Fitting a minibinder to ribosomal protein bL12

This site on large ribosomal subunit protein bL12 poses a problem of mixed chemistry. One part offers greasy leucines and valines, while another is studded with lysines, whose charges are costly to bury without a partner. An 84-residue minibinder meets both with its second and third helices.

Target sequence: MADLKQFAEQLVNLTVKEVNELATILKDEYGIEPAAAAVVVAAGGGDGAAEEAQTEFTVVLKDAGASKLAVVKLVKELTGLGLKEAKDVVDGAPSNVKEGVSKEEAEGLKKSLEEAGATVELK

Starting binder: SYYYKNFLLKKIENEELRRLAREVLNKMLRREIREEEEFIRDEKRKGATEEGEREIREEFELDRIFIIEVIYPAFKIVERRLNN

Structure prediction before any mutation:
């Protein structure tokens, strides 16, 4: 049985985003929480499944401004993407950074991105 | 992240599984290092500062540490099932 070879091949090919997703599965199904995952889990908490809760907002990056790297780092944290992929999101502005978040969370994210120099719209 | 990887790999008791975990991690981390080098090279062409380069390296190092922290327990789960 060659299941270990297939397991290894699948792992080698995971992107950073997929590693984040695996971390969530390990926490949810096996109770295993990596030390760095506490930060990533907080960033990934807004999956938007509870649309009927109160209000839902989408954080839209309209333009990165002059301090592009700071915006890319924030986008990376908000999306769970690798840095290269987060840069692609920023380069492709206008783009959605986070969907289905509360008004308070959306305003906090907008403020953080604007402090980094970005132009942000809440929808 | 080299010392952290080796520290955790020693905790895998099954020798063949430890060797496989090491190979998987080495390939994943080498890919991240290559991406980091390419990313920094591109940013230097655009006039990146030394501080900007340090920030980029820190972000890639965090990703490498996180990869280790996720992949290691995945192999421990497999080891426990093999021992069962």
């Amino acid at each position: 049985m060659a299941d270990l070879k297939q397991f290894a091949e699948q792992l080698v090919n995971l992107t950073v985003k997929e590693v984040n997703e695996l971390a969530t599965i390990l926490k949810d199904e096996y109770g295993i929480e990596p030390a760095a995952a506490a930060v990533v889990v907080a960033a990934g908490g807004g999956d938007g499944a509870a649309e009927e809760a109160q209000t839902e907002f989408t954080v839209v990056l309209k333009d990165a401004g002059a301090s592009k790297l700071a915006v890319v780092k924030l986008v990376k944290e908000l999306t769970g993407l690798g840095l290269k992929e987060a840069k692609d999101v920023v380069d492709g502005a206008p783009s959605n950074v986070k969907e289905g978040v509360s008004k308070e969370e959306a305003e906090g994210l907008k403020k953080s991105l604007e402090e980094a120099g970005a132009t942000v719209e809440l929808k | 992240s080299y010392y952290y990887k080796n520290f955790l790999l020693k905790k895998i008791e099954n020798e063949e599984l430890r060797r496989l975990a090491r190979e998987v991690l080495n390939k994943m981390l080498r890919r991240e290092i290559r991406e980091e080098e390419e990313f920094i090279r591109d940013e230097k062409r655009k006039g990146a500062t030394e501080e900007g380069e340090r920030e980029i390296r820190e972000e890639f190092e965090l990703d490498r540490i996180f990869i280790i922290e996720v992949i290691y327990p995945a192999f421990k789960i497999v080891e426990r099932r093999l021992n069962n």

Every structure and outcome here is a computational prediction, and none is a laboratory measurement. Each round changes the current lead and is compared with it. Residues belong to the binder unless identified as the target's.

Round 1. Bearing p.Asp63Trp, the binder is predicted to bind less strongly. Asp63, on helix 3, rests against target Val16 and forms a salt bridge with target Lys76. Tryptophan removes the charge and adds bulk, either of which could hurt, but the variant cannot be placed reliably on the target. The starting design remains the lead.

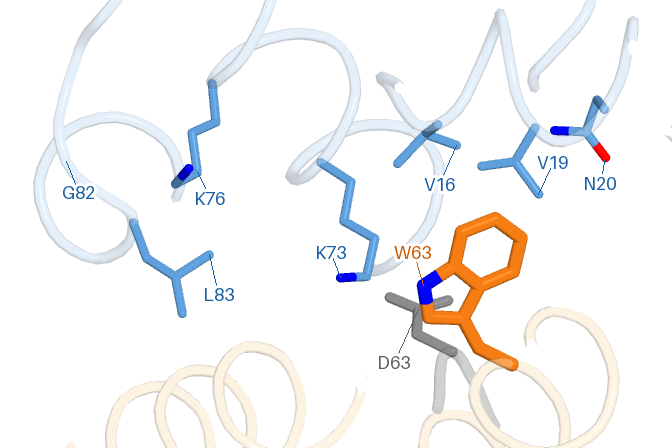
The p.Asp63Trp change, with the old side chain gray, the new one orange, and target residues including Val16, Lys76 and Leu83 blue. The close-ups each come from a single predicted structure, whose polar contacts are dashed; the description keeps to bonds found in a majority of the models.

Round 2. Following p.Glu69Trp, predicted binding is reduced. Glu69 lies against a target loop at Pro34 and Ala35, hydrogen bonding to the backbone of target Ala35 and Ala36. The variant's placement is uncertain, but an indole probably cannot reproduce those bonds. Glutamate stays.

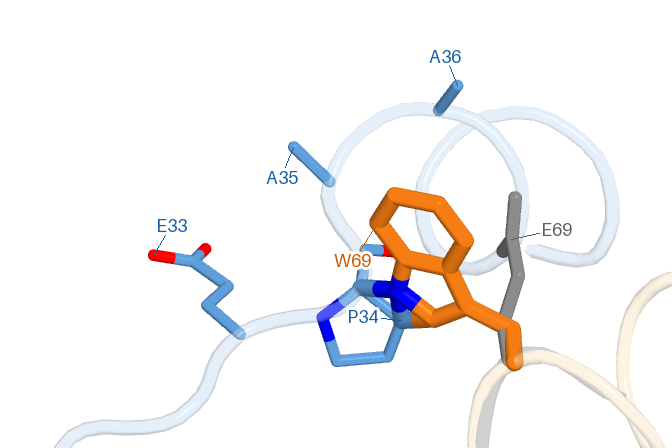
The p.Glu69Trp change beside target Pro34, Ala35 and Ala36.

Round 3. For p.Leu17Phe + p.Glu59Asp, predicted affinity goes down. Leu17 only grazes target Leu4, whereas Glu59 meets target Lys73 and Leu83 and pairs with target Lys76. The shorter aspartate may not reach as well, but there is no dependable structure, and neither change is tested alone. Both are dropped.

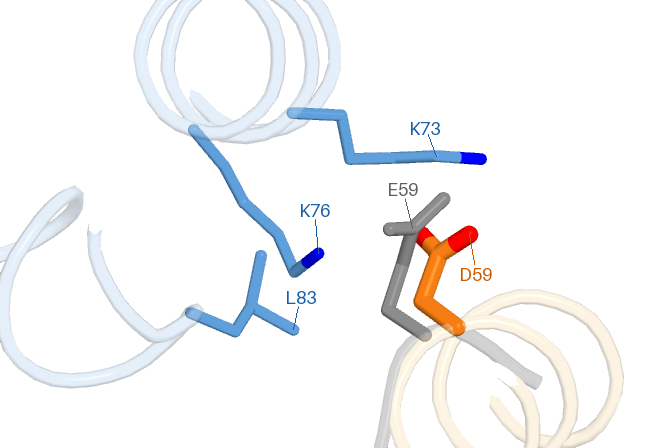
The p.Glu59Asp change with target Lys73, Lys76 and Leu83.

Round 4. The change is p.Phe39Tyr + p.Pro73Gly, and the modelled hold is tighter. On helix 2, Tyr39 keeps the ring's contacts with target Leu83, Lys84 and Lys87, adding a hydroxyl that may suit these polar surroundings. Nearby, Asp42 gains a salt bridge to target Lys87. Gly73 gives up most of proline's contact with target Ile32. The credit cannot be divided, and both changes enter the lead.

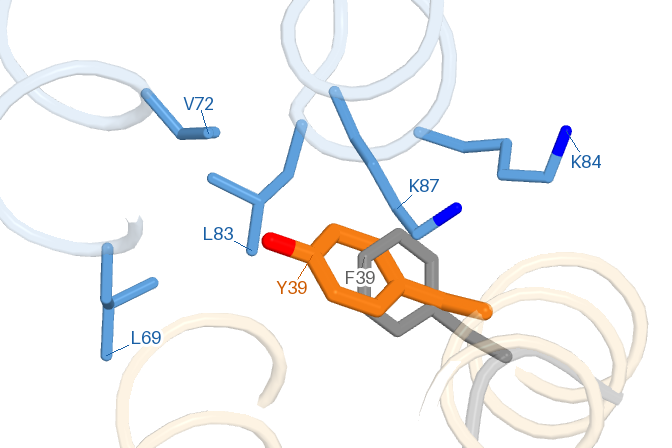
The p.Phe39Tyr change beside target Leu83, Lys84 and Lys87.

Round 5. As I read the prediction, p.Lys27Arg + p.Glu38Arg + p.Glu55Asn + p.Arg81Gly is a large loss for binding. Lys27 leans on target Val12 and Arg81 hydrogen bonds to target Tyr30, while both glutamates are peripheral. No trustworthy complex emerges. Removing acids near a lysine-rich surface could contribute, as could a helix-loosening glycine. The set is discarded.

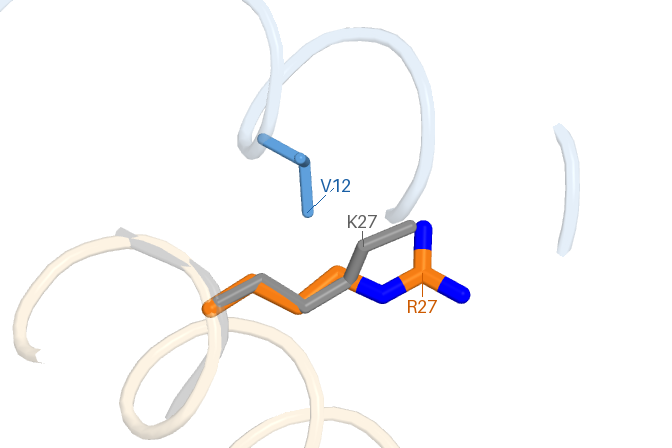
The p.Lys27Arg change near target Val12, with the variant laid onto the earlier design's pose.

Round 6. With p.Glu35Gln + p.Tyr39Met + p.Glu55Trp + p.Arg81Gln, the forecast is impaired binding. Gln35 and Met39 keep their predecessors' partners, and Trp55 spreads across target Leu69, Lys73 and Leu83. However, Gln81 loses the hydrogen bond to target Tyr30, and Glu43 its salt bridge to target Lys68. The added packing apparently fails to compensate, so the lead stands.

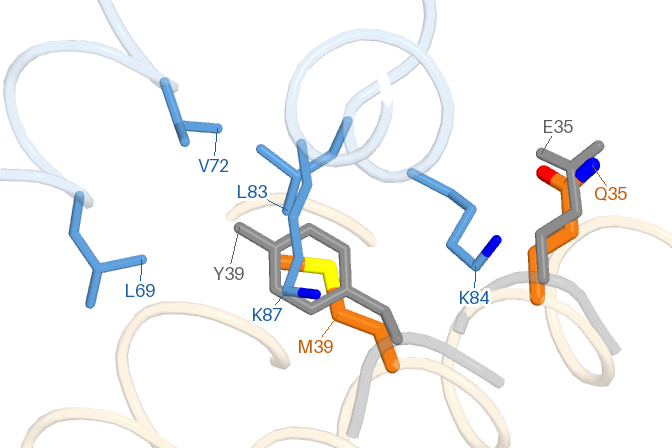
The p.Glu35Gln + p.Tyr39Met changes with target Leu83, Lys84 and Lys87.

Round 7. Bearing p.Glu38Trp + p.Val78Ile, the binder is expected to bind far less strongly. Where glutamate hardly reaches the target, Trp38 covers target Leu83, Lys84 and Lys87, while Glu35 and Tyr39 lose hold of that same Lys84. Ile78 keeps target Phe7 but loses target Met1. Tryptophan may be competing with its neighbours for an occupied surface. Neither change is kept.

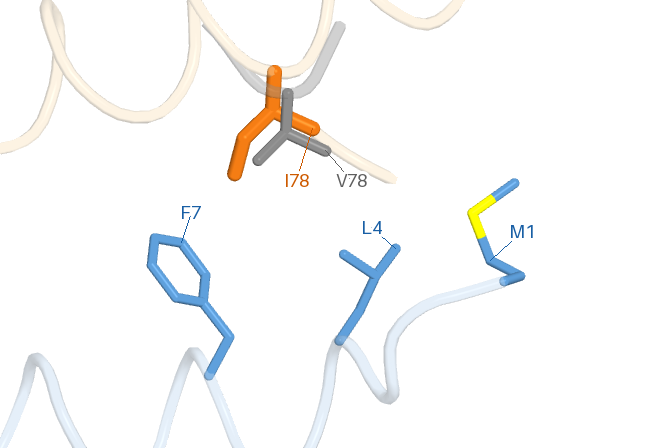
The p.Val78Ile change near target Met1, Leu4 and Phe7.

Round 8. Following p.Phe66Asp, computed binding is greatly reduced. Phe66, on helix 3, nestles among target Val19, Asn20, Ala23 and Pro34. Aspartate offers this largely nonpolar patch a small charged group, which would probably shed water without gaining a partner. The variant finds no convincing placement and is dropped.

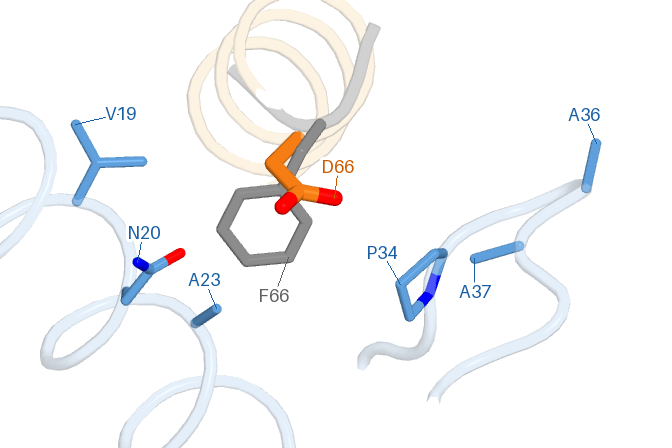
The p.Phe66Asp change among target Val19, Asn20, Ala23 and Pro34.

Round 9. For p.Ile56Val, predicted affinity is essentially flat. Both side chains touch target Leu69, so isoleucine's extra carbon seems to contribute little. The current lead keeps Ile56.

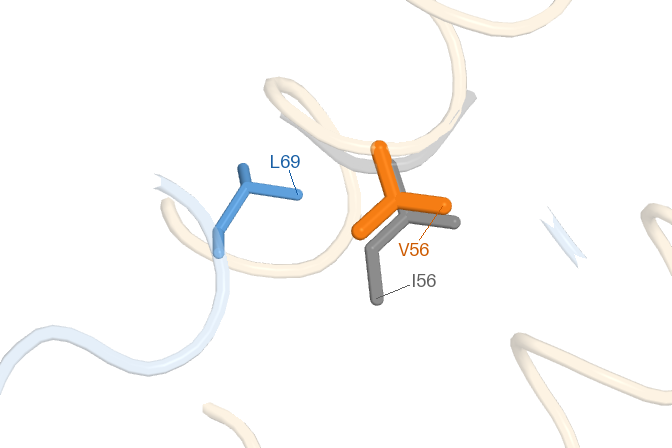
The p.Ile56Val change beside target Leu69.

Round 10. The change is p.Phe66Leu, and the predicted hold tightens. Leucine retains target Val19 and Asn20 while releasing target Ala23 and Pro34. Elsewhere, Met28 reaches target Leu11 and Glu59 pairs with target Lys76, although the bond from Arg81 to target Tyr30 and the bridge from Glu43 to target Lys87 disappear. Taken with round 8, this suggests that position 66 needs a hydrophobe, and that a smaller one lets the helices settle better. Leu66 joins the lead.

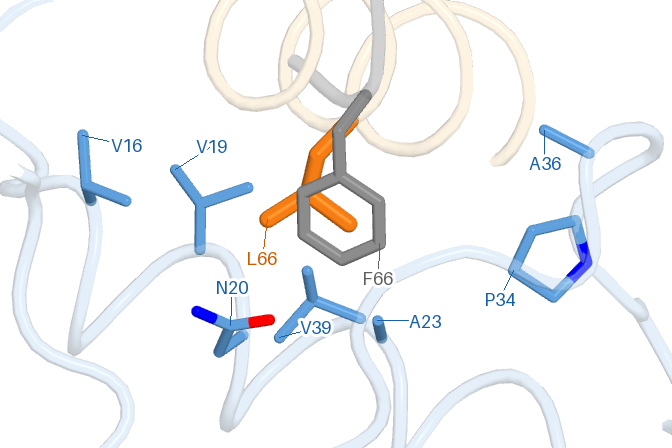
The p.Phe66Leu change with target Val19, Asn20, Ala23 and Pro34.

Round 11. I read p.Ile56Val + p.Glu59Leu as a non-event for predicted binding. Val56 still touches target Leu69. Leu59 forfeits salt bridges to target Lys73 and Lys76 but stays against target Lys73 and Leu83, while Glu55 takes over pairing with that Lys73. Charge at position 59 thus appears dispensable. The lead is unchanged.

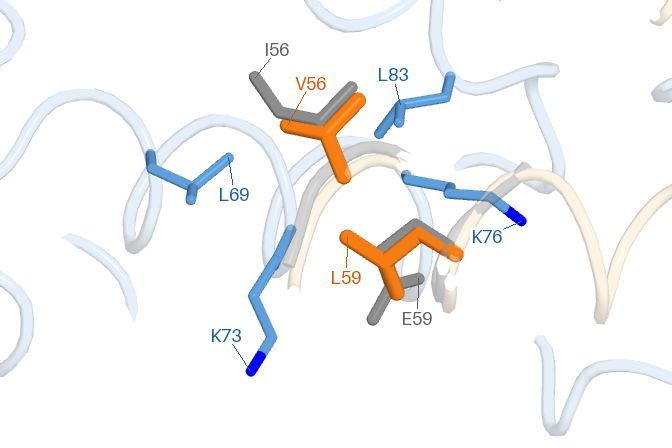
The p.Ile56Val + p.Glu59Leu changes with target Leu69, Lys73, Lys76 and Leu83.

Round 12. With p.Val24Leu + p.Glu35Lys + p.Leu66Ser + p.Ala74Tyr, severe impairment is predicted. In the lead, Val24 fits against target Ala8, Leu11 and Val12, Glu35 against target Lys84, and Leu66 against target Val19 and Asn20, while Ala74 skims target Phe7 and Leu26. A polar residue at 66 echoes round 8, but crowding or charge repulsion is also possible, and no reliable structure settles the matter. All four are dropped.

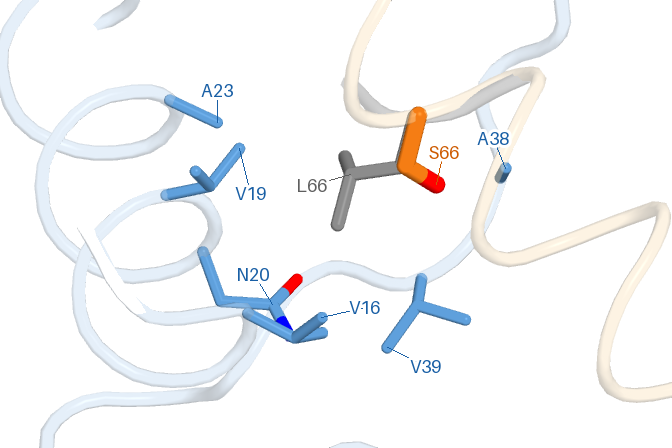
The p.Leu66Ser change near target Val19 and Asn20, with the variant laid onto the earlier design's pose.

Round 13. Bearing p.Tyr39Phe + p.Ile56Val, the binder has about the same modelled affinity. Phe39 meets target Leu83, Lys84 and Lys87 as tyrosine does, and Val56 adds target Leu83. Asp42 loses its bridge to target Lys87, while Glu55 gains one to target Lys73. The hydroxyl looks inessential here, a caution against crediting it for round 4. The lead stays.

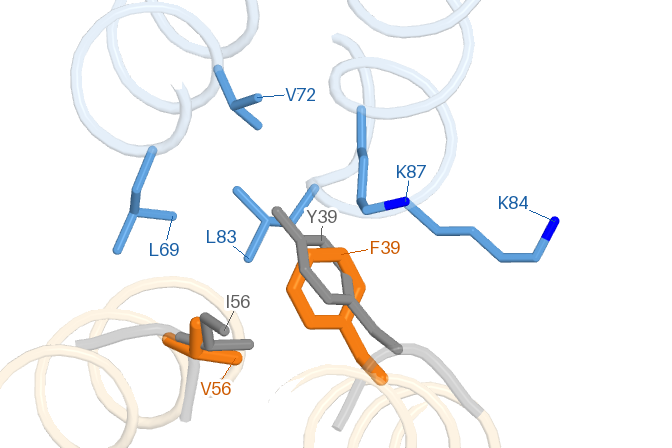
The p.Tyr39Phe + p.Ile56Val changes with target Leu69, Leu83, Lys84 and Lys87.

Round 14. Following p.Glu59Met + p.Asp63Thr, predicted binding is reduced. Met59 preserves glutamate's packing without its salt bridges. Thr63 keeps target Val16 but loses both the bridge to target Lys76 and a hydrogen bond to the backbone of target Leu83. Since round 11 tolerates an uncharged residue at 59, the likelier cause is losing the acid at 63, or both acids together. The pair is set aside.

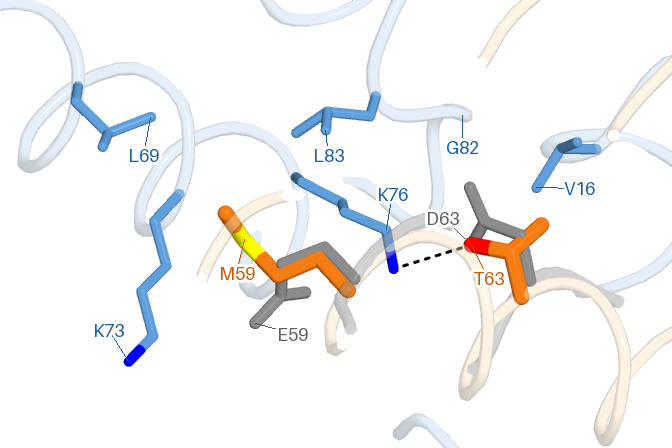
The p.Glu59Met + p.Asp63Thr changes with target Val16, Lys73, Lys76 and Leu83.

Round 15. The change is p.Glu43Trp + p.Ala74Trp, and the computed hold is neither clearly tighter nor looser. Both original residues make only glancing contact. Trp43 now reaches target Leu69, and Trp74 lies across target Leu22, Ile25, Leu26 and Tyr30. The contacts do not explain why this extra packing brings no gain. Neither change is adopted.

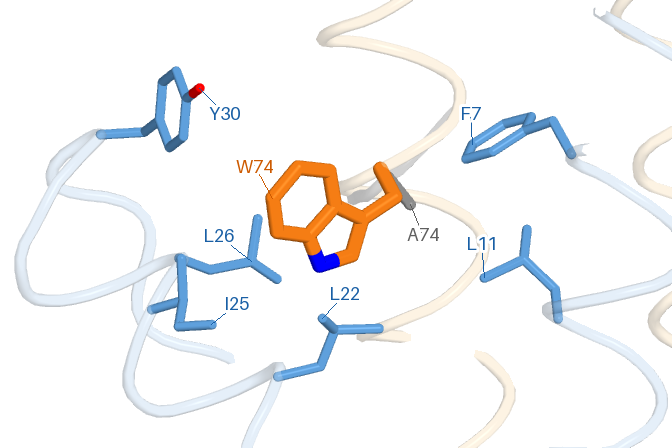
The p.Ala74Trp change among target Leu22, Ile25, Leu26 and Tyr30.

Round 16. To my eye, p.Tyr39Gln + p.Asp63Tyr + p.Val70Thr + p.Ala74Met is a heavy loss for predicted binding. It removes the ring beside target Leu83 and the acid facing target Lys76, and enlarges the lightly engaged Ala74. It also puts a hydroxyl where Val70 meets target Val19, Leu22 and Ala23. Any of these might contribute, and the variant's position on the target is unresolved. The lead stands.

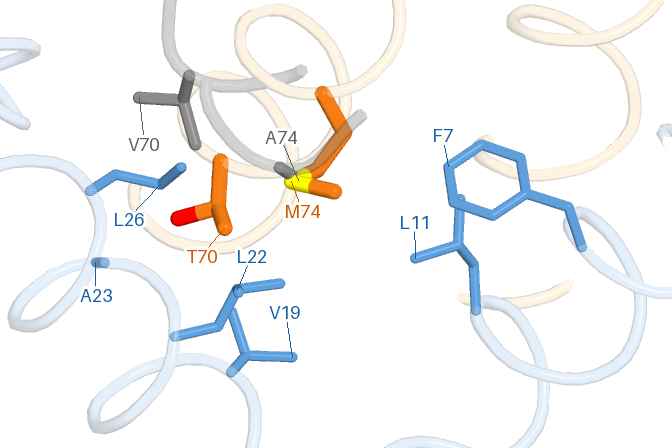
The p.Val70Thr + p.Ala74Met changes with target Val19, Leu22, Ala23 and Leu26.

Round 17. With p.Tyr39Leu + p.Asp63Glu + p.Ala74Leu + p.Phe75Tyr, the forecast is a large impairment. Leu39 loses target Lys84, and Asp42 its bridge to target Lys87. Glu63 preserves aspartate's polar bonds, Leu74 rests on target Leu26, and Tyr75 remains against target Phe7 and Leu11. Burying a hydroxyl at 75 or losing the ring at 39 could be costly, though neither is isolated. Nothing is carried forward.

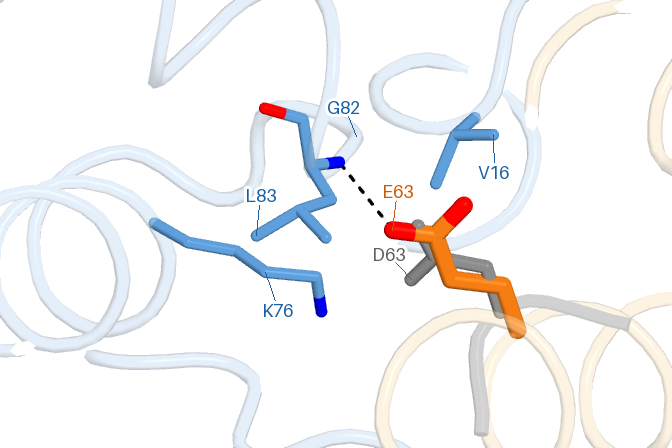
The p.Asp63Glu change with target Val16, Lys76, Gly82 and Leu83.

Round 18. Bearing p.Glu35Gln + p.Gly52Asp + p.Glu59Leu + p.Asp63Glu, the binder is predicted to bind more strongly. Gln35 stays on target Lys84 while removing a negative charge near target Glu85. Asp52, like glycine, only brushes target Leu69. Leu59 gives up its salt bridges but still covers target Lys73 and Leu83, and Glu63 maintains the bonds to target Lys76 and the target Leu83 backbone. Glu43 also regains its bridge to target Lys87. Better charge placement is a plausible reason, and all four changes enter the lead together.

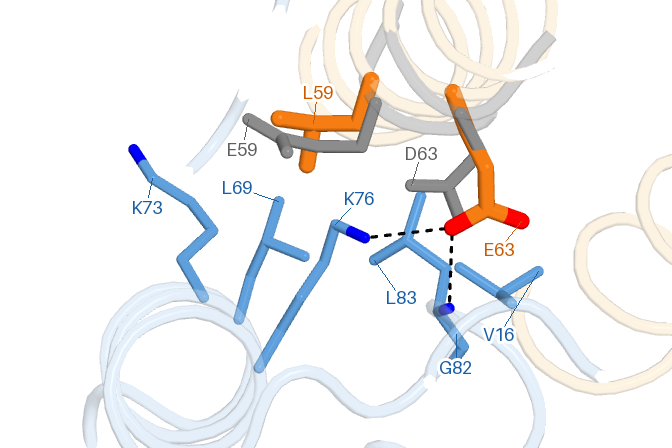
The p.Glu59Leu + p.Asp63Glu changes with target Val16, Lys73, Lys76 and Leu83.

This lead is the best design overall, with far better predicted binding than the start. It combines rounds 4, 10 and 18: p.Glu35Gln + p.Phe39Tyr + p.Gly52Asp + p.Glu59Leu + p.Asp63Glu + p.Phe66Leu + p.Pro73Gly.

Final binder: SYYYKNFLLKKIENEELRRLAREVLNKMLRREIRQEEEYIRDEKRKGATEEDEREIRELFELERILIIEVIYGAFKIVERRLNN

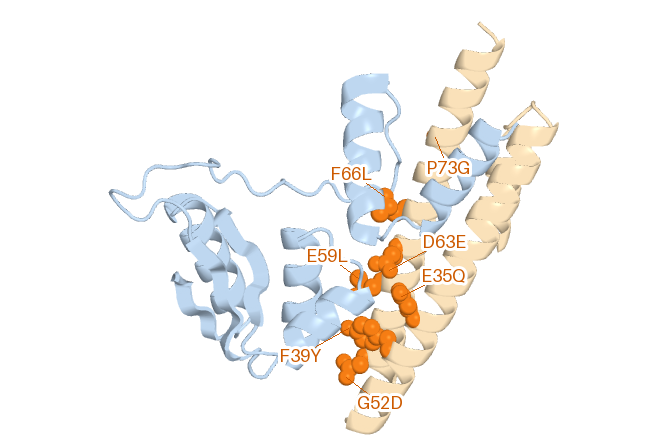
The whole final complex, with the target pale blue, the binder pale orange, and side chains that differ from the start as orange spheres.

Against the target's greasy N-terminal helices, the predictions favor a nonpolar face built from Val24, Met28, Leu66, Val70, Ile71, Phe75 and Val78. The clearest evidence is at 66, where leucine beats phenylalanine and aspartate fares far worse. Around target Leu83, they favor an aromatic ring at 39 and accept glutamate or leucine at 59, with isoleucine or valine at 56 facing target Leu69.

The favored polar anchors are an acid at 63 for target Lys76 and glutamate at 69 for the target's loop backbone. Neutral glutamine at 35 may ease repulsion from target Glu85, though its support comes only from a combined change. The predictions argue against replacing those anchors, putting polar groups into the nonpolar face, or adding bulk simply to make more contact: no variant with an added tryptophan improves on its lead.